Interviewer: What chemical problem does this site on the DUF3768 domain-containing protein from Alphaproteobacteria pose for a nanobody?

Designer: It mixes nonpolar and charged side chains across helices, loops and a short strand. A binder has to cover the oily surface without leaving charges or backbone groups cut off from water and unpaired. All the structures and outcomes here are model predictions, not experimental measurements.

Interviewer: The target sequence is: MDMTDHTNDSPMPKAQSERIRDLNDRFRRFELSGTHVATPSIINMGPQAVRDIMLAVASFDDFTADNDPYGEHDFGDITYNDQRIFWKIDYYNRDMSAGSEDPANPQLTTRVMTVFLASEY

The starting nanobody is: EVQLLESGGGEVQPGGSLRLSCAASGFTGTFDIMSWYRQAPGKQREWVSTISRSGRTYYAESVKGRFTISRDNAKNTLYLQMSSLRAEDTAVYYCAALNLDVDEDEGVRINPKKYWGQGTLVTVKP

Backbone model:
């Protein structure tokens, strides 16, 4: 039986994970400030393709226990013109020098979303 | 020149309803994302609801079940049907629209052009 730290940790409030999820969803839809980037491979597909891809990412809702085990909505994949494309959200501190101390607190966090080909993973 | 013009604001009793509209002019395409925001006196502007070009909708928790966002892509018009209004819904309501058109300079950043309306006042009487 592999019951290690799960029985000894303080209950993590589901509200913190849901706060992160809500922030990530809004950020993905350009409803919060932060940095949205696409790799050169995505950019080189042309302006209309980038527009379509970013809209598909903003509208993404196919989260499962396998691809989103913590419920934060911080990673996903889409298909565009038969190409598999990943997106992810990373949490940095305000100075971008380290990870965020509290991703549920947007005052302490800079969110960066990156869109890239699955082959670039 | 793209302009967004909100209308439909006014005074209403608690529990009442209003329908806001936002008409776009000077834009020949279809906006990728349209949203409502609101700002109560002395508070920061807060997000209310978003609708994508394809019709997917998203709501702030404080308005879920009471507000319905919709859009007419042919008319470039955004709507917000508000029901069960409460005093805390008193605010200036702003329309926002954005396109995800990418600037082709050397950067890899996606900086879509966002447009804002002038706002329409909704007052829910105490």
């Amino acid at each position: 039986m592999d019951m290690t730290d799960h029985t000894n940790d303080s209950p993590m409030p589901k509200a913190q994970s849901e706060r992160i999820r809500d922030l990530n969803d809004r950020f993905r839809r350009f409803e919060l400030s932060g940095t949205h980037v696409a790799t050169p491979s995505i950019i080189n597909m042309g302006p209309q393709a980038v527009r379509d891809i970013m809209l598909a990412v903003a509208s993404f809702d196919d989260f499962t226990a396998d691809n989103d085990p913590y419920g934060e909505h911080d990673f996903g994949d889409i298909t565009y013109n038969d190409q598999r494309i990943f997106w992810k959200i990373d949490y940095y501190n305000r100075d971008m020098s380290a990870g965020s101390e509290d991703p549920a607190n947007p005052q302490l966090t800079t969110r960066v979303m990156t869109v890239f080909l699955a082959s670039e993973y | 020149e793209v302009q967004l013009l909100e209308s439909g604001g006014g005074e209403v009793q608690p529990g009442g309803s209003l329908r806001l509209s936002c008409a776009a002019s000077g834009f020949t395409g279809t906006f990728d994302i349209m949203s409502w925001y609101r700002q109560a006196p002395g508070k920061q502007r807060e997000w209310v609801s978003t609708i994508s070009r394809s019709g997917r909708t998203y709501y702030a928790e404080s308005v879920k079940g009471r507000f319905t966002i919709s859009r007419d892509n042919a008319k470039n018009t955004l709507y917000l049907q508000m029901s069960s209004l409460r005093a805390e819904d008193t605010a200036v309501y702003y329309c926002a629209a954005l396109n995800l058109d990418v600037d082709e300079d050397e950067g890899v950043r996606i900086n879509p052009k966002k447009y804002w309306g002038q706002g329409t006042l909704v007052t829910v009487k105490p």

Numbering runs sequentially along each chain, not by an antibody scheme. Each mutant is compared with the reference, the best design so far. What happens on changing binder leucine 100 to glutamine, in CDR3?

Designer: Predicted binding is much weaker. Leu100 lies against target Phe30, Arg51, Met54 and Leu55, whereas the mutant cannot be placed reliably on the target. A polar amide probably suits this largely nonpolar patch poorly, and leucine stays.

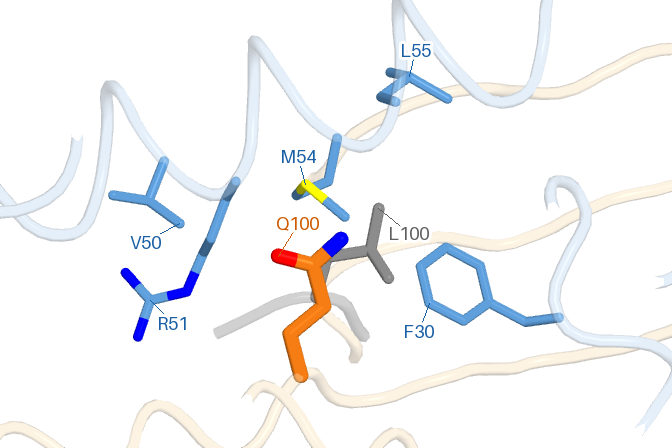
Leucine 100 to glutamine, with the old side chain gray, the new one orange, and target Phe30, Val50, Arg51, Met54 and Leu55 blue. These views use one predicted model apiece and draw its polar contacts as dashes; the text follows the consensus of the predictions, so the two can differ.

Interviewer: What about arginine 56 to isoleucine in CDR2, together with valine 108 to tyrosine in CDR3?

Designer: This mutant ranks far higher and becomes the reference. Position 56 gives up a salt bridge to target Asp61 and only grazes Asp52 and Leu55. Tyr108 keeps valine's backbone hydrogen bond to target Ala38 and its contact with Pro40. Elsewhere, binder Tyr37 gains a hydrogen bond to target Glu31, and binder Val102 meets target Ile43. The whole interface may settle better, but neither mutation can be credited alone.

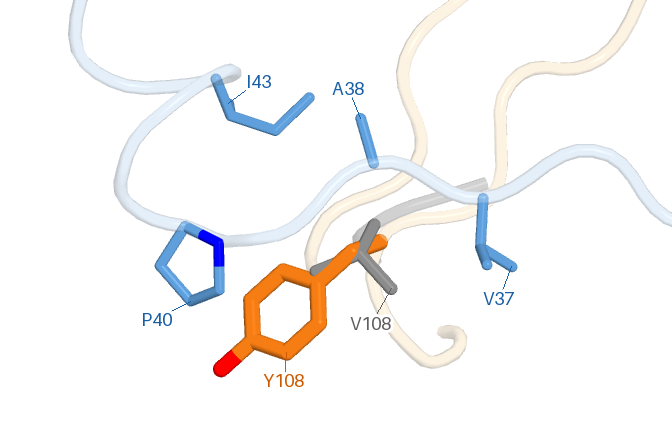
Valine 108 to tyrosine, with target Val37, Ala38, Pro40 and Ile43.

Interviewer: And arginine 53 to tyrosine, in CDR2?

Designer: It ranks lower. Arg53 sits near the like charge of target Arg51, while tyrosine touches and hydrogen bonds to target Gln48. That looks favorable, so the local contacts do not explain the result. Binder Glu61 does come near target Asp61, which may add repulsion.

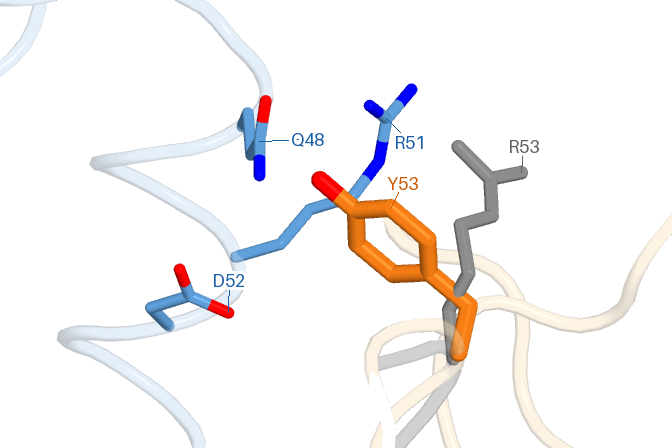
Arginine 53 to tyrosine, with target Gln48, Arg51 and Asp52.

Interviewer: How does aspartate 32 to glutamate in CDR1 fare alongside tyrosine 108 to phenylalanine?

Designer: The mutant is expected to be a much weaker binder. Glu32 still touches target Arg51 but loses aspartate's salt bridge, perhaps because the extra carbon misplaces the charge. Phe108 lacks the hydroxyl, yet keeps the contacts with target Ala38 and Pro40 and adds Ile43. The lost bridge is a plausible cause, though the two mutations are not separated.

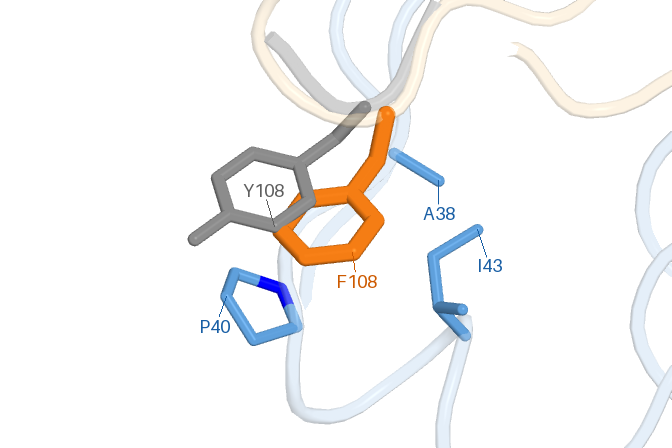
Tyrosine 108 to phenylalanine, with target Ala38, Pro40 and Ile43.

Interviewer: What does leucine 100 to isoleucine do?

Designer: It makes predicted binding weaker. In the reference, Leu100 rests on target Phe30 and Met54. Isoleucine keeps Phe30 but trades Met54 for Arg51 and Leu55, while binder Val102 picks up target Val50. The two side chains are similarly oily, so shape probably matters: isoleucine branches closer to the backbone.

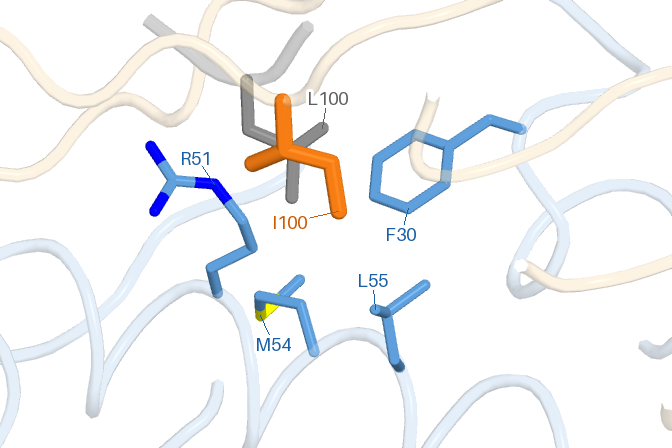
Leucine 100 to isoleucine, with target Phe30, Arg51, Met54 and Leu55.

Interviewer: How about tyrosine 58 to isoleucine in CDR2, with glutamate 104 to methionine in CDR3?

Designer: That pair ranks lower. Tyr58 spans target Leu55 and Ser59, but the shorter isoleucine reaches only Ser59. Position 104 touches target Ile43 either way. Reduced coverage of the helix may be the cost, although removing the glutamate's charge could also contribute.

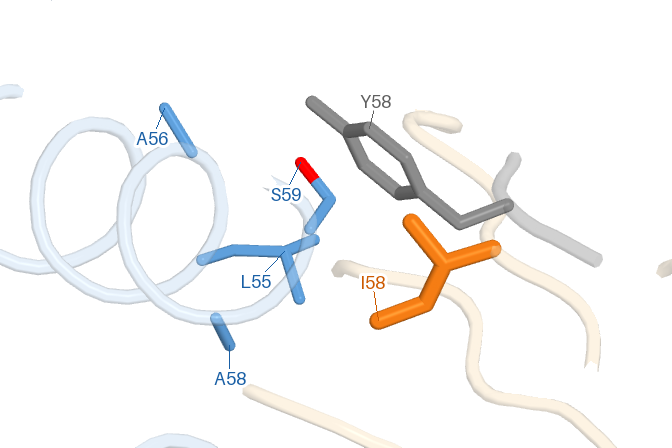
Tyrosine 58 to isoleucine, with target Leu55, Ala56, Ala58 and Ser59.

Interviewer: And valine 102 to asparagine, in CDR3?

Designer: Predicted binding is far weaker. Both side chains touch target Ile43, so the contact alone gives no explanation. The likely difficulty is chemical, since an amide pressed against hydrocarbon sheds water without gaining a hydrogen-bond partner.

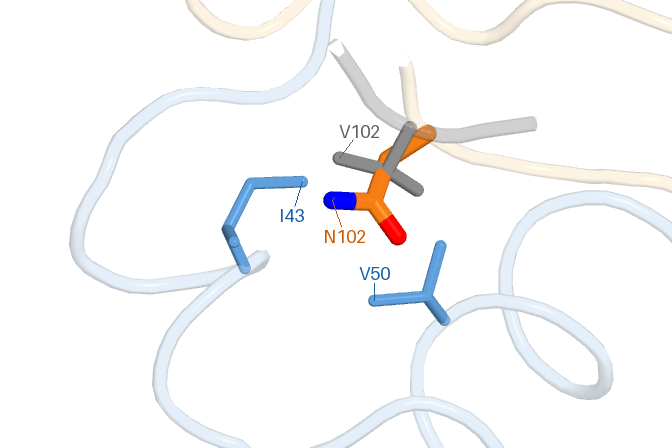
Valine 102 to asparagine, with target Ile43 and Val50.

Interviewer: What comes of tyrosine 108 to isoleucine?

Designer: It ranks far lower. The backbone bond to target Ala38 survives, but the side chain leaves Pro40 for Ala38 and Ile43. Although binder Val102 gains target Val50, binder Tyr37, Trp47 and Tyr58 lose their packing against target Glu31, Arg29 and Leu55, respectively. Aromatic rings often stack well on proline, and this one may help seat the whole nanobody.

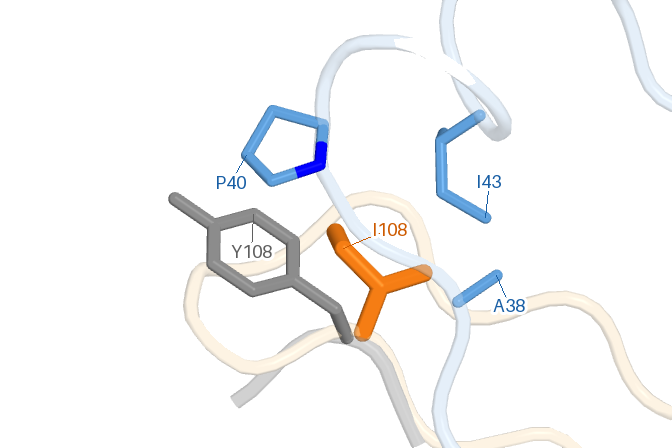
Tyrosine 108 to isoleucine, with target Ala38, Pro40 and Ile43.

Interviewer: Next door in CDR3, what about arginine 109 to glutamate?

Designer: A weaker binder is expected. Either residue lies against target Thr35, while binder Val102 moves from target Ile43 to Pro47 and Val50. Reversing the charge may nudge the loop, but no lost salt bridge accounts for the result.

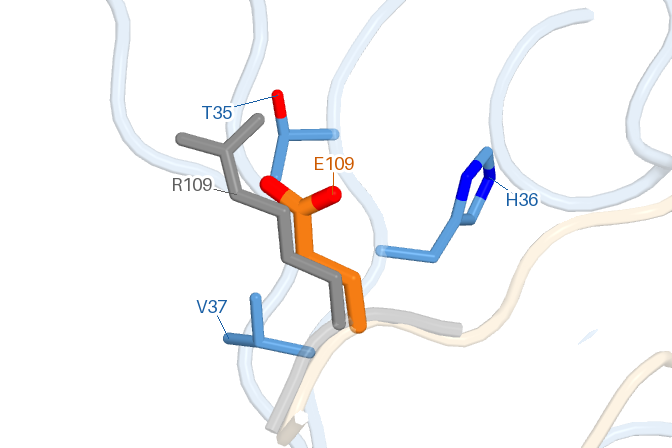
Arginine 109 to glutamate, with target Thr35, His36 and Val37.

Interviewer: And leucine 100 to aspartate?

Designer: This one ranks far lower. Leucine's fit against target Phe30 and Met54 gives way to a complex with no dependable arrangement. Burying a charge there is probably costly. Taken with glutamine and isoleucine, this suggests the position needs both nonpolar character and a particular shape.

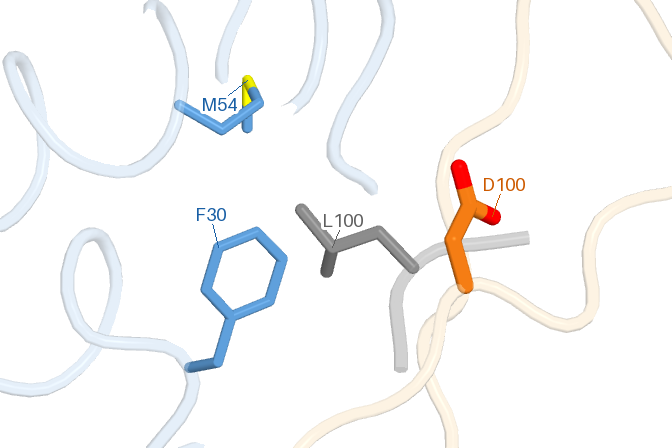
Leucine 100 to aspartate, with target Phe30 and Met54.

Interviewer: What if leucine 100 to isoleucine comes with isoleucine 110 to tyrosine, also in CDR3?

Designer: Predicted binding is much weaker. Ile100 touches target Arg51 and Met54, and Tyr110 keeps target His36 and Met54, but both positions lose Phe30. The backbone hydrogen bond from position 110 to His36 also disappears. Ile100 alone costs less, so the bulky tyrosine probably adds to the penalty, at least in this pairing.

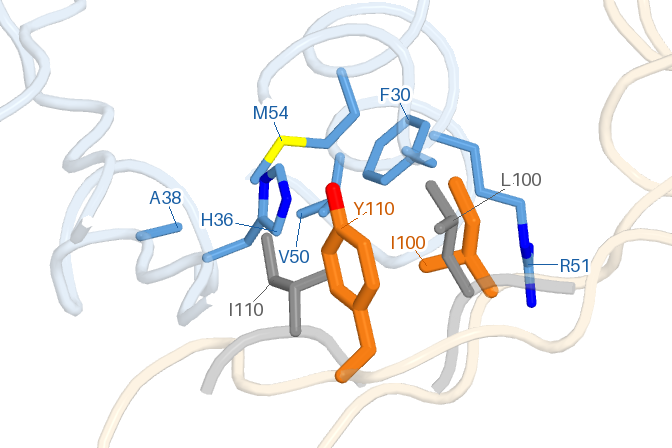
Isoleucine 110 to tyrosine and leucine 100 to isoleucine, with target Phe30, His36, Ala38, Val50, Arg51 and Met54.

Interviewer: How does isoleucine 110 to glutamine compare with the reference?

Designer: It ranks lower. Ile110 nestles against target Phe30, His36 and Met54 and bonds to the His36 backbone, whereas glutamine merely brushes Thr35, His36 and Val37. The nanobody shifts, and its Tyr108 loses the backbone bond to target Ala38. Binder Leu100 gains target Arg51, and binder Val102 swaps target Ile43 for Pro47 and Val50. Isoleucine's compact, oily side chain seems to hold CDR3 against the target strand.

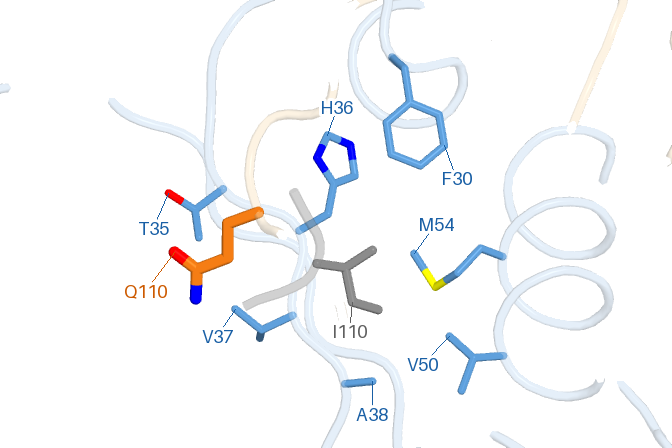
Isoleucine 110 to glutamine, with target Phe30, Thr35, His36, Val37, Ala38, Val50 and Met54.

Interviewer: What about proline 112 to alanine, further along CDR3?

Designer: Predicted binding is stronger, and this becomes the reference. Alanine keeps proline's contact with target Phe30, and binder Lys114 gains a hydrogen bond to the backbone of target Arg29. Removing proline's ring may free the loop to adjust.

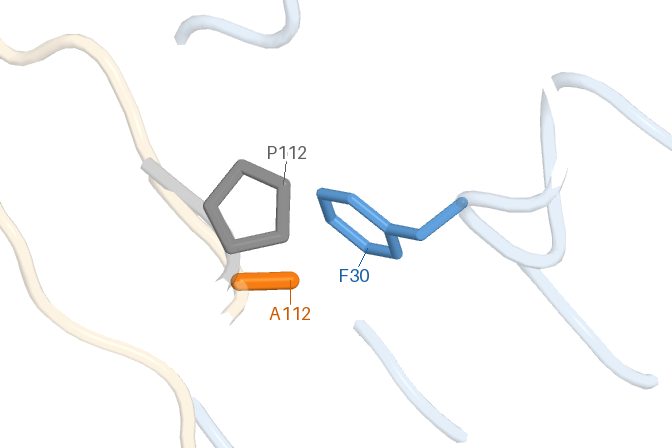
Proline 112 to alanine, with target Phe30.

Interviewer: And isoleucine 56 to methionine?

Designer: The mutant ranks lower, so isoleucine stays. Ile56 only skims target Leu55, and methionine makes no lasting contact with the target. Its flexibility may count against it, but so faint a contact explains little.

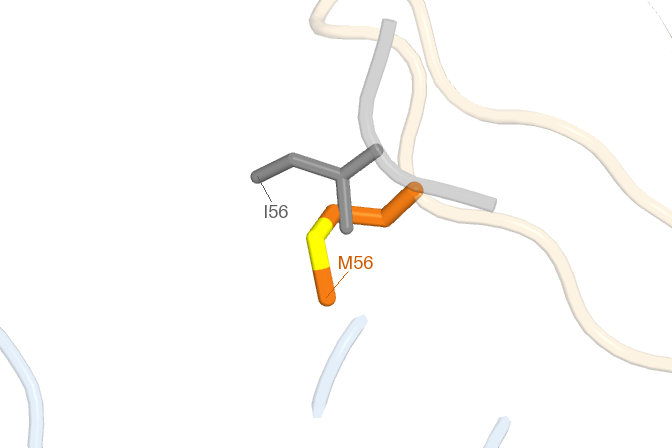
Isoleucine 56 to methionine, with no target residue near enough to be drawn.

Interviewer: What does arginine 53 to aspartate do?

Designer: It is expected to give a stronger binder, and it is carried forward. Arg53 presses against target Arg51, positive beside positive. Aspartate instead forms a salt bridge with it and a hydrogen bond to target Gln48. Tyrosine also bonds to Gln48 yet ranks lower against the earlier reference, so the complementary charge is the likelier source of the gain.

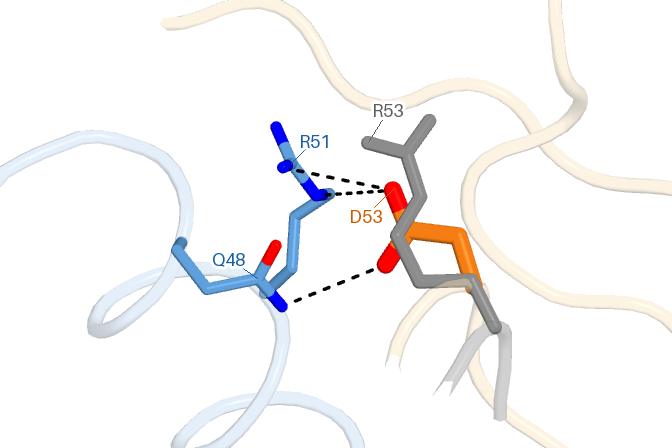
Arginine 53 to aspartate, with target Gln48 and Arg51.

Interviewer: Which design ranks highest overall?

Designer: The one carrying Asp53, Ile56, Tyr108 and Ala112. It ranks far higher than the start, and its interface is predicted with confidence.

Its sequence is: EVQLLESGGGEVQPGGSLRLSCAASGFTGTFDIMSWYRQAPGKQREWVSTISDSGITYYAESVKGRFTISRDNAKNTLYLQMSSLRAEDTAVYYCAALNLDVDEDEGYRINAKKYWGQGTLVTVKP

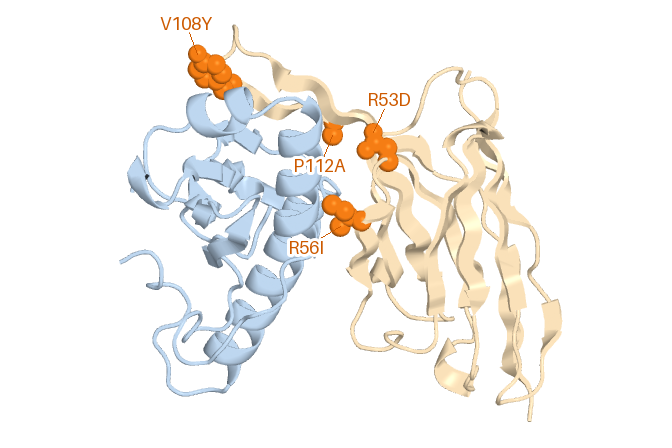
The final complex, with the target pale blue, the binder pale orange and the side chains that differ from the start as orange spheres.

Interviewer: So what does this target want from a binder?

Designer: The predictions favor a closely fitted, nonpolar CDR3 face. Binder Leu100 and Ile110 cover target Phe30 and Met54, binder Val102 meets target Ile43, and the binder's Tyr108 ring lies on target Pro40. The backbones of binder positions 108 and 110 pair with target Ala38 and His36. Nearby on the binder, arginine is preferred to glutamate at 109, and alanine to proline at 112.

Around that core, they favor short acidic side chains at binder positions 32 and 53 facing target Arg51, with binder Ile56 and Tyr58 along the helix. They disfavor polar or charged replacements at 100, 102 and 110, and tyrosine at 53. Being oily is not enough either: isoleucine at 100 or 108 weakens predicted binding, which suggests that shape has to match as well as chemistry.